Reading a nanobody's interface with a Pyridoxamine 5'-phosphate oxidase family protein, mutation by mutation

The target is a Pyridoxamine 5'-phosphate oxidase family protein from unclassified Chloroflexota, possibly one domain of a longer chain. The binder is a nanobody of 114 residues, numbered sequentially along the chain. Structures and outcomes alike are computed here; nothing has been measured in an assay.

Target sequence: MLDKLYDQVVACLAAHRTCVISVASPEGGQAALVRYRNRGLEVDCLLPRWSDVVYYLQQDPRVSLVVQEEEGRLRWLRGWGLAQIVSRPDWDGWALGNNAGATLQDLYVVVRVVLRRVDLLDEEQGWGVLGTWERSKADGA

Starting nanobody: QVQLQESGGGLVQAGGSLRLSCAASGSVSSNDMMGWYRQAPGKQREFVAISGSRRTYYAGSVKGRFTISRDNAKNTVYLQMNSLEPEDTAVYYCNVIIDLTVYWGQGTQVTVSA

The predicted pose of the binder on its target:
Amino acid sequence: MLDKLYDQVVACLAAHRTCVISVASPEGGQAALVRYRNRGLEVDCLLPRWSDVVYYLQQDPRVSLVVQEEEGRLRWLRGWGLAQIVSRPDWDGWALGNNAGATLQDLYVVVRVVLRRVDLLDEEQGWGVLGTWERSKADGA
Amino acid sequence: QVQLQESGGGLVQAGGSLRLSCAASGSVSSNDMMGWYRQAPGKQREFVAISGSRRTYYAGSVKGRFTISRDNAKNTVYLQMNSLEPEDTAVYYCNVIIDLTVYWGQGTQVTVSA
Repeated sequence: MLDKLYDQVVACLAAHRTCVISVASPEGGQAALVRYRNRGLEVDCLLPRWSDVVYYLQQDPRVSLVVQEEEGRLRWLRGWGLAQIVSRPDWDGWALGNNAGATLQDLYVVVRVVLRRVDLLDEEQGWGVLGTWERSKADGA
Repeated sequence: QVQLQESGGGLVQAGGSLRLSCAASGSVSSNDMMGWYRQAPGKQREFVAISGSRRTYYAGSVKGRFTISRDNAKNTVYLQMNSLEPEDTAVYYCNVIIDLTVYWGQGTQVTVSA
């Protein structure tokens, strides 16, 4: 069961390229639509360098992510994790169009989110959470 | 679908002032970040200032001398540049970031003579 759920979560993440990331702030929640790439449950998000999300995650690194299927499908993923700014990102791995690569480091930061809990939802198989994956507490809780 | 038009560049003596304007056409929300970057000959384009939804940010080299402001009714961002130095000579580019896309203007030349 856990191996299957983990594989479904990773497959869902790998099938998409954008998500909504959110962070708490004293002024309320801050959210942004961002590009991402994952390696397992490590999700690297490309955020505008001076965005409010980047500002507030440096004060409190707890973030959530939502990955939603395109229209017509009621399957989506929500996750919770800790964020940190990647100090030496591999900019070559980000394909942002013909004129973004020359100024990527001036426009963006890469924020790595290590997911610790993920809910997978699929309303075609019934209303509610299909399954919840959680990182083992022995691994770093 | 968004076009940006900078204006206000020119030649000015060191210690002088200029005010740059950047008018946006198309759909730009007051919550979209608009900003200024500059590129001197032979150098990389560098950050100058940005106006976010609630905060402004400045490069350390211009803080205290430059002020970014915004008129949301006109979809226009301004850069007031005071105490100009020859090192401020560059093409100044306006940008806006909407979702996953960065839009750039064509640039306006600022030249500061000694």

In the starting model, CDR2 lies over the target's Trp50. The binder's Ile50 and Tyr57 both pack on that ring, Ser53 hydrogen-bonds to the target's Asp52, Arg54 forms a salt bridge with its Glu27, and Arg55 packs on its Tyr55 and hydrogen-bonds to its Tyr56. Met33 of CDR1 rests on the target's Pro48, Trp50 and Ser51. In CDR3, Ile97 meets the target's Pro48, Leu100 its Val34 and Arg35, and Val102 its Leu107. The framework's Tyr37 and Trp104 also reach Leu107. Each mutant below is compared with the parent sequence, which is the best design so far, and replaces it only if predicted to bind better.

What should follow from R55F in CDR2 combined with N95S in CDR3? Arg55 has the two tyrosine contacts just described, while Asn95 only grazes the target's Leu107. Predicted affinity is far lower, and the parent sequence stays. The model gives no reliable placement for this mutant, so its new contacts are unknown. One possible reason is that phenylalanine's side chain cannot hydrogen-bond as arginine's did, though N95S may share the blame.

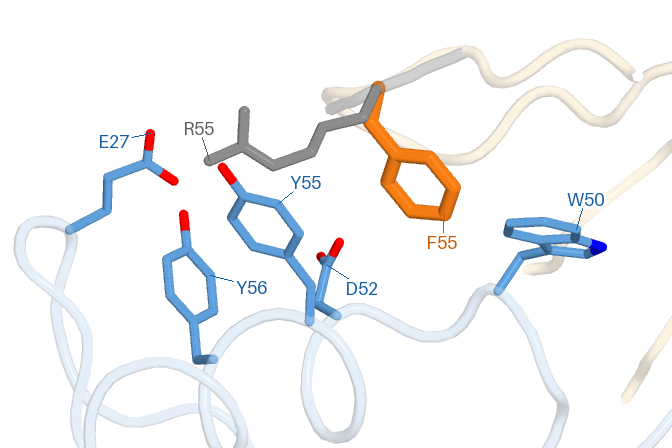
R55F laid onto the earlier design's pose, near the target's Glu27, Trp50, Asp52, Tyr55 and Tyr56 (old side chain gray, new one orange, target residues blue). Only one of the repeated predictions is pictured each time, with dashes for its possible hydrogen bonds; only those that persist from model to model count as bonds in the text.

How does the nanobody respond to three mutations, R54K, Y57F and V102Q? The residues replaced are the arginine paired with the target's Glu27, the tyrosine on its Trp50 and the valine on its Leu107. The trio is predicted to weaken binding greatly, so it is dropped. Again no trustworthy pose emerges. Lysine keeps the positive charge and phenylalanine keeps the ring, so simple chemistry does not explain so large a loss, and no single mutation can be blamed.

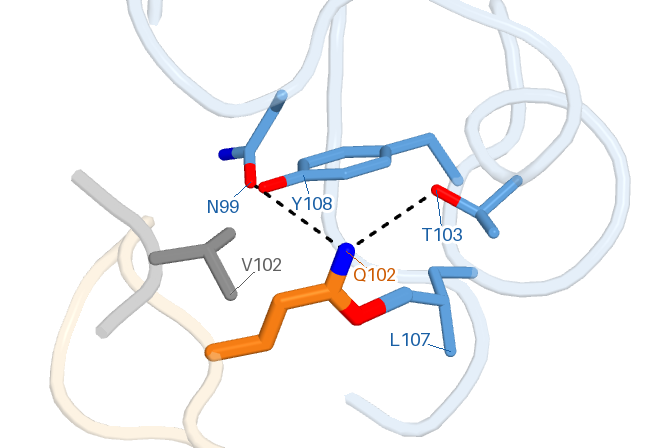
V102Q beside the target's Asn99, Thr103, Leu107 and Tyr108.

Can CDR3 take on charge? This mutant carries L100R and V102E, plus I50V in CDR2. In the parent sequence, Leu100 packs on the target's Val34 and Arg35, Val102 on its Leu107, and Ile50 on its Trp50. Predicted binding is essentially unchanged, and the parent sequence is kept. Val50 still covers Trp50. Arg100 now lies against the target's Leu33 and Val34, while Glu102 touches Asn99 and Leu107 and hydrogen-bonds to Asn99 and Tyr108. Those polar contacts may offset the hydrophobic ones that were lost.

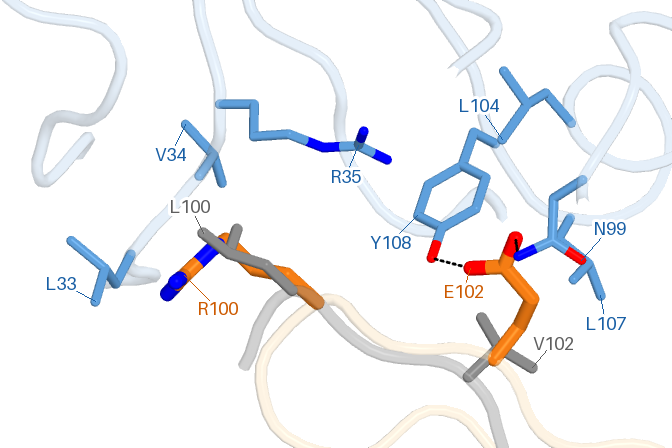
L100R and V102E near the target's Leu33, Val34, Arg35, Asn99, Leu104, Leu107 and Tyr108.

What do Y57V in CDR2 and D99F in CDR3 do together? Tyr57 packs on the target's Trp50, and Asp99 hardly meets its Leu33. Predicted affinity is higher, and this mutant becomes the parent sequence, with both mutations carried forward. Val57 still packs on Trp50, and Phe99 now packs on the target's Leu33 and Val34. Elsewhere, the binder's Arg55 gains a salt bridge with Asp52 and a hydrogen bond to the backbone of Trp50, and Gln44 hydrogen-bonds to Thr103. A hydrophobic ring plausibly suits Leu33 and Val34 better than a charged aspartate, but the pair was not separated.

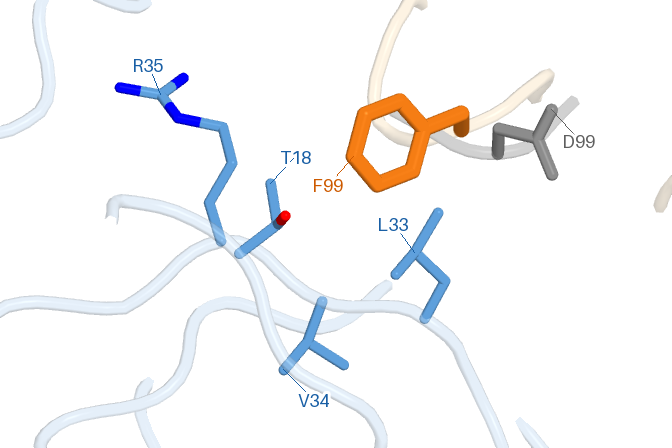
D99F near the target's Thr18, Leu33, Val34 and Arg35.

From this new parent sequence, what do R54Y, I97F and F99M bring? Arg54 pairs with the target's Glu27, Ile97 packs on its Pro48, and Phe99 on its Leu33 and Val34. The combination is predicted to be neutral and is not adopted. Tyr54 packs on Glu27 and Gln30, Phe97 covers both Pro48 and Leu107, and Met99 keeps only Leu33. The binder's Leu100 also shifts, gaining Val34 but losing Leu46, Leu47 and Pro48. The larger ring at 97 may balance losses elsewhere.

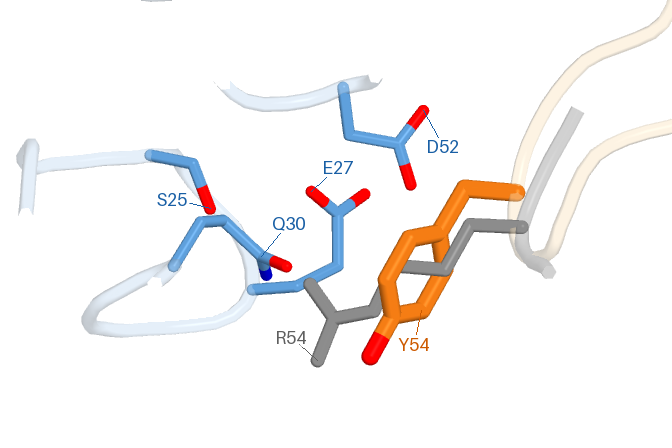
R54Y near the target's Ser25, Glu27, Gln30 and Asp52.

Does CDR2 need its neighboring arginines? R54L and R55P remove both. Arg54 holds the target's Glu27, while Arg55 now has a salt bridge with Asp52, hydrogen bonds to the backbone of Trp50 and Ser51, and packing on Tyr55. Predicted binding is reduced, and the parent sequence stands. Leu54 makes only faint contact with the target's Asp52, Tyr55 and Tyr56, and Pro55 keeps just the packing on Tyr55. Losing polar partners beside acidic residues probably matters, though the two positions cannot be judged apart.

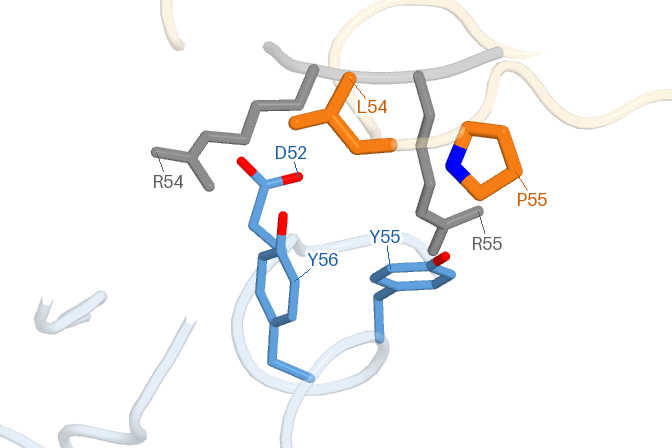
R54L and R55P, with the old binder laid onto the new pose, near the target's Asp52, Tyr55 and Tyr56.

How finely tuned is the hydrophobic cover over the target's Trp50? I50V trims one side chain there and V57I enlarges another. Predicted affinity stays about the same, so neither is carried forward. Both new residues still pack on Trp50, although the binder's Met33 loses Pro48. The swaps exchange similar hydrophobic side chains, which likely explains the small effect.

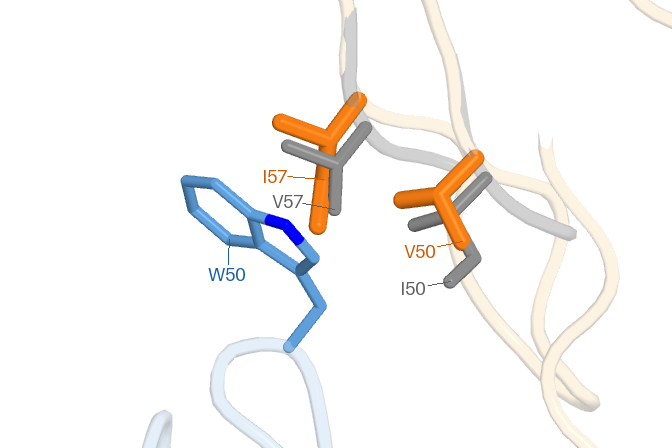
I50V and V57I at the target's Trp50.

What if S53L and F99Y are introduced together? Ser53 hydrogen-bonds to the target's Asp52, and Phe99 packs on its Leu33 and Val34. The mutant is predicted to bind about as well as the parent sequence, which is retained. Leu53 finds no lasting partner, and Tyr99 makes only slight contact with Pro48. Meanwhile, the binder's Arg54 gains a hydrogen bond to Gln30 and a salt bridge with Asp52, which may compensate.

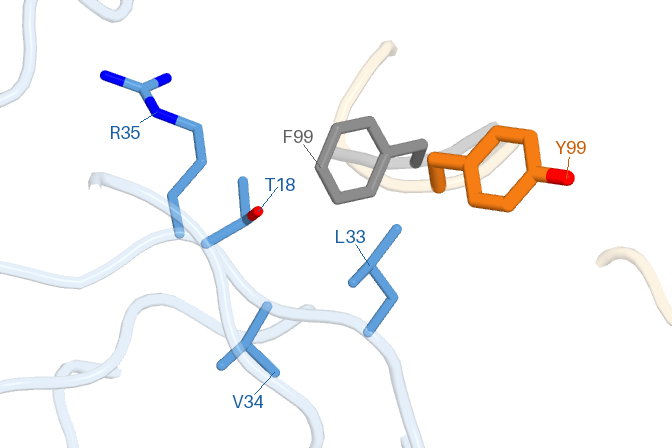
F99Y near the target's Thr18, Leu33, Val34 and Arg35.

Consider S53G, I97V and F99D. They replace the serine bonded to the target's Asp52, the isoleucine on its Pro48 and the phenylalanine on its Leu33 and Val34. The set is predicted to be strongly deleterious, and it is discarded. No dependable pose is available to show what replaces the old contacts. Returning a negative charge to a spot facing leucine and valine is a likely contributor, but three changes came at once.

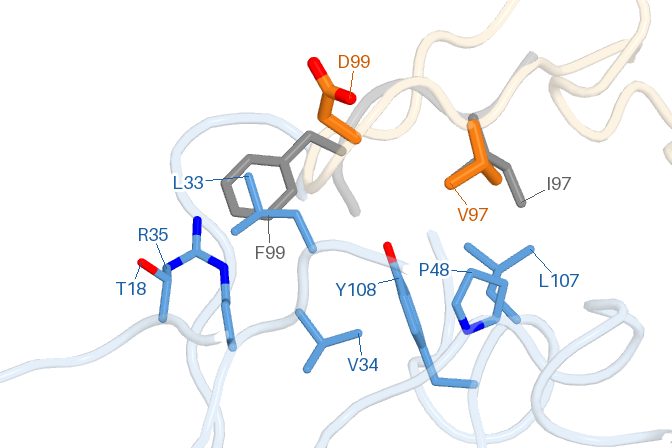
F99D and I97V near the target's Thr18, Leu33, Val34, Arg35, Pro48, Leu107 and Tyr108.

Next come R54M, I97V and V102T. What should be expected when Arg54 (on the target's Glu27), Ile97 (on Pro48) and Val102 (on Leu107) all change? Predicted affinity decreases, and the parent sequence remains. Met54 packs on Glu27, Gln30 and Asp52, and Val97 keeps Pro48. Thr102 trades its packing on Leu107 for a hydrogen bond to Tyr108, while the binder's Leu100 gains Val34 and loses packing on Tyr108. The lost hydrophobic contact at 102 may contribute, but the cause is not isolated.

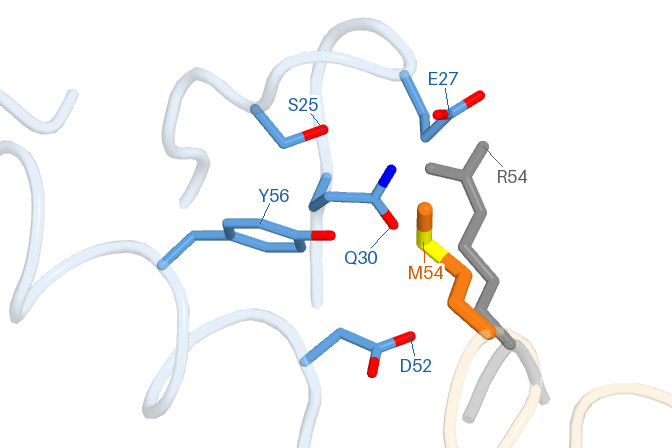
R54M near the target's Ser25, Glu27, Gln30, Asp52 and Tyr56.

R54I tests the same arginine with another hydrophobic side chain, this time alongside V102N. Are the salt bridge to the target's Glu27 and the valine on its Leu107 both needed? The model calls the pair neutral, so the parent sequence is unchanged. Ile54 packs on Asp52 and Tyr56, leaving Glu27 unpaired. Asn102 still packs on Leu107 and adds a hydrogen bond to Tyr108, which may make up for the lost charge pairing.

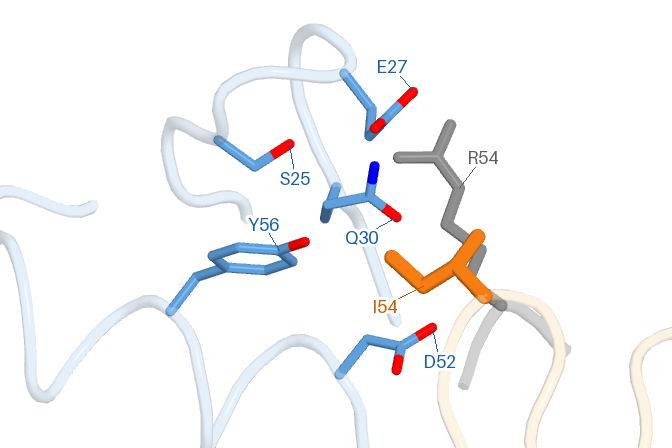
R54I near the target's Ser25, Glu27, Gln30, Asp52 and Tyr56.

Would histidine serve in place of Arg55? R55H arrives with L100M and T101I. Arg55 holds the target's Asp52, Tyr55 and the backbone of Trp50 and Ser51. Leu100 packs on Arg35, Leu46, Leu47, Pro48 and Tyr108 and makes a backbone hydrogen bond to Tyr108, while Thr101 has no steady contact. The mutant is predicted to weaken binding and goes no further. His55 keeps hydrogen bonds to Asp52 and the backbone of Trp50 but loses Ser51. Met100 loses Leu47 and Pro48, and Ile101 still touches nothing steadily. Histidine's smaller, usually less charged side chain may be a poorer match for Asp52, though L100M could also contribute.

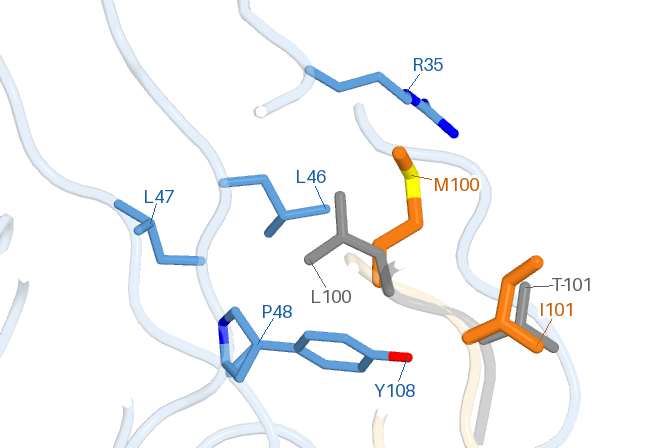
L100M and T101I near the target's Arg35, Leu46, Leu47, Pro48 and Tyr108.

What happens with R55S and I97K? The first shortens the arginine that holds the target's Asp52, Tyr55, Trp50 and Ser51, and the second puts a charge where isoleucine packs on Pro48. Predicted affinity falls sharply, and the parent sequence is kept. With no reliable pose, the new contacts cannot be described. A charged lysine is probably a poor replacement for a hydrophobic residue there, but serine may be equally at fault.

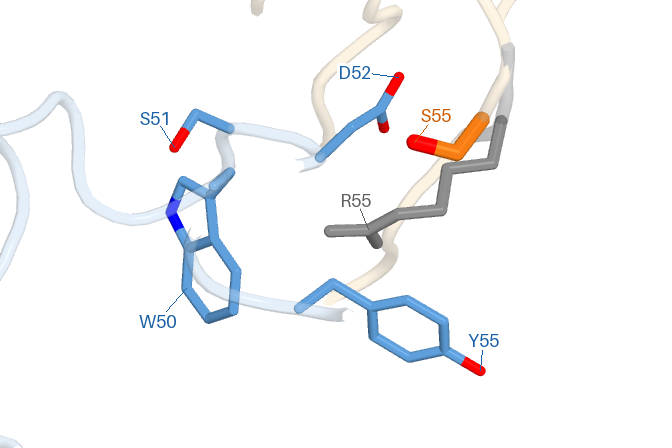
R55S laid onto the earlier design's pose, near the target's Trp50, Ser51, Asp52 and Tyr55.

Now I50T, R55Y and L100V are combined. Ile50 packs on the target's Trp50, Arg55 has the polar network around Asp52, and Leu100 has its broad hydrophobic contacts. How does the trade come out? The trio is predicted to strengthen binding, and all three mutations enter the parent sequence. Thr50 still packs on Trp50. Tyr55 gives up Asp52 but hydrogen-bonds to the backbone of Trp50 and Ser51 and packs on the target's Trp50 and Tyr55. Val100 retains only Leu46 and the backbone hydrogen bond to Tyr108. The binder's Ile97 also gains Leu107. Tyrosine, both aromatic and able to hydrogen-bond, plausibly suits this site, but the trio is not dissected.

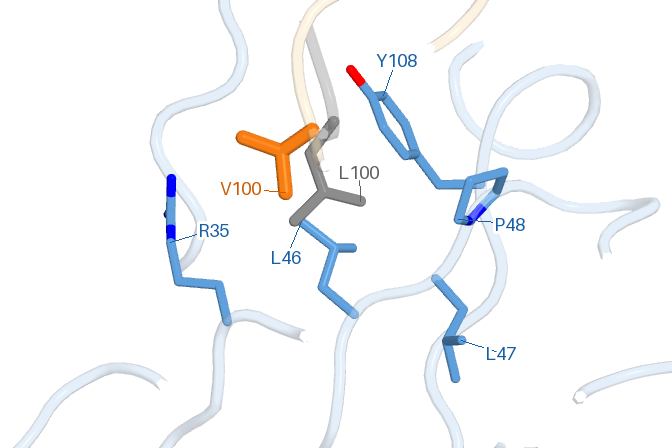
L100V near the target's Arg35, Leu46, Leu47, Pro48 and Tyr108.

How much rests on the two aromatic side chains now at 55 and 99? Y55V and F99A remove both. Tyr55 has the contacts just listed, and Phe99 packs on the target's Leu33, Val34 and Arg35. Predicted binding is reduced, so the parent sequence holds. Val55 still packs on the target's Trp50 and Tyr55 but has lost the hydrogen bonds, and Ala99 only brushes Leu33 and Pro48. Smaller side chains without rings likely cover less of the target, though the two losses are not separated.

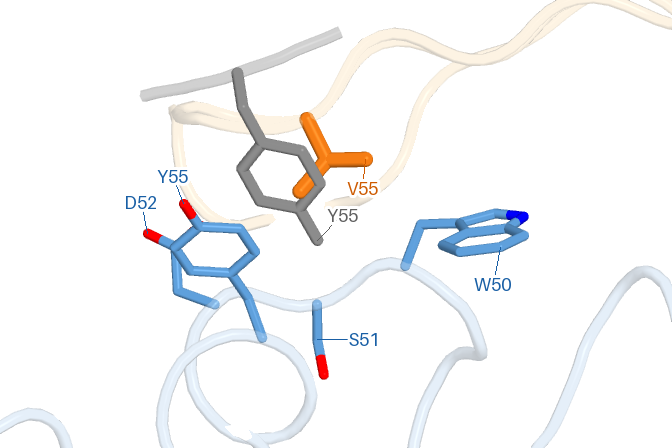
Y55V near the target's Trp50, Ser51, Asp52 and Tyr55.

Does restoring leucine at 100 help when M33P is added? Met33 packs on the target's Trp50, and Val100 on its Leu46, with a backbone hydrogen bond to Tyr108. Predicted affinity is lower, and V100L and M33P are both left out. Pro33 still packs on Trp50, and Leu100 regains Arg35, Leu47 and Tyr108 while keeping its backbone bond. The contacts at these two positions therefore do not explain the decline.

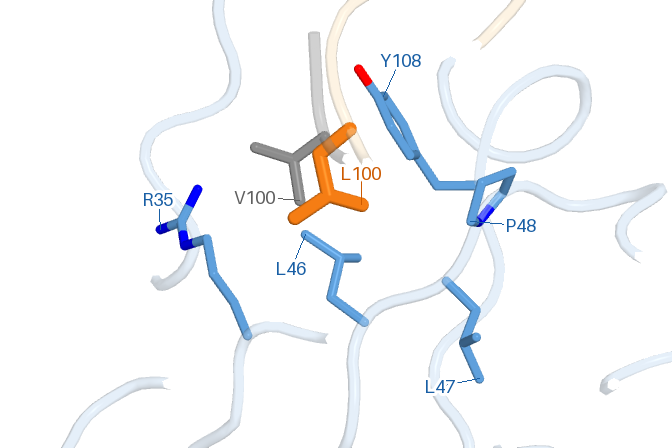
V100L near the target's Arg35, Leu46, Leu47, Pro48 and Tyr108.

Y55W offers a bigger ring at 55, and I97V a smaller side chain at 97. Tyr55 hydrogen-bonds to the backbone of the target's Trp50 and Ser51, and Ile97 packs on its Pro48 and Leu107. Is size an advantage here? The pair is predicted to be deleterious and is rejected. Trp55 packs on Trp50, Ser51 and Tyr55 but makes no hydrogen bond. Val97 swaps Leu107 for Tyr108, and the binder's Val100 loses both Leu46 and its backbone bond. The missing hydrogen bonds at 55 are a reasonable suspect, not a proven one.

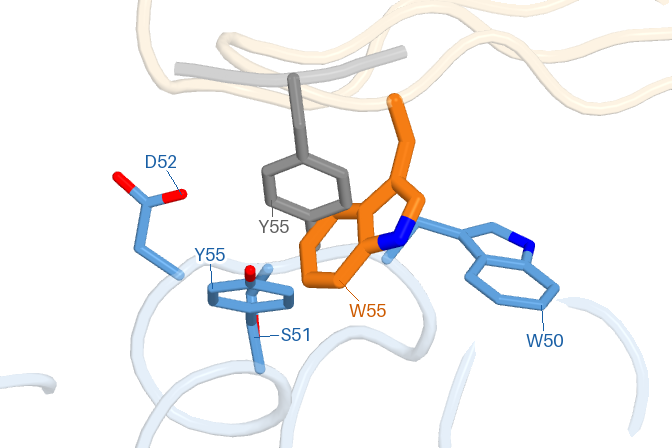
Y55W near the target's Trp50, Ser51, Asp52 and Tyr55.

Finally, what do F99Y and V102Q do as a pair? Phe99 packs on the target's Leu33, Val34 and Arg35, and Val102 on its Asn99 and Leu107. Predicted affinity decreases, and the parent sequence is unchanged. Tyr99 keeps Leu33 and Val34 but loses Arg35. Gln102 keeps its partners and adds packing and a hydrogen bond to Tyr108. With contacts gained as well as lost, the interface does not clearly account for the result.

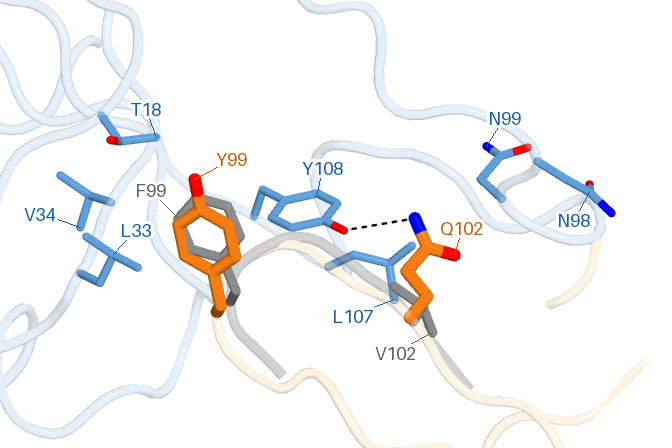
F99Y and V102Q near the target's Thr18, Leu33, Val34, Asn98, Asn99, Leu107 and Tyr108.

The best design overall is therefore the parent sequence carrying Y57V, D99F, I50T, R55Y and L100V. Its predicted affinity is far higher than the starting design's, and its modelled interface is moderately confident.

Final nanobody: QVQLQESGGGLVQAGGSLRLSCAASGSVSSNDMMGWYRQAPGKQREFVATSGSRYTVYAGSVKGRFTISRDNAKNTVYLQMNSLEPEDTAVYYCNVIIFVTVYWGQGTQVTVSA

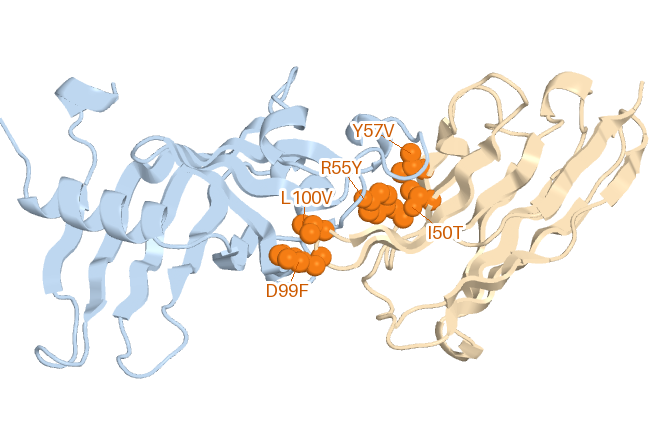
The whole final complex, target pale blue and binder pale orange, with the side chains that differ from the start as orange spheres.

What does this target want from a binder? The predictions favor a CDR2 that covers the target's Trp50 with small or medium side chains at 50 and 57, where valine, isoleucine and threonine all keep the contact. At 55 they favor tyrosine, which combines a ring with hydrogen bonds to the backbone of Trp50 and Ser51. Every mutant with phenylalanine, proline, histidine, serine, valine or tryptophan there is predicted to be worse than its parent, though always with a companion mutation. Arg54 suits the acidic Glu27 and Asp52, yet tyrosine and isoleucine appear in neutral combinations, so its charge looks helpful rather than essential.

In CDR3, position 99 favors a phenylalanine against the target's Leu33 and Val34. Methionine and tyrosine occur in neutral sets, tyrosine also in a worse one, and alanine and aspartate only in worse ones. At 97 a sizeable hydrophobic residue looks safest against Pro48 and Leu107: phenylalanine is tolerated in one set, while valine and lysine appear only in losing ones. Position 102 does well with valine on Leu107, and 100 with a valine that keeps its backbone bond to Tyr108. The main things to avoid are charge at 97 or 99 and loss of the hydrogen bonds at 55. Because every mutant combined mutations, these remain predicted preferences, not isolated effects.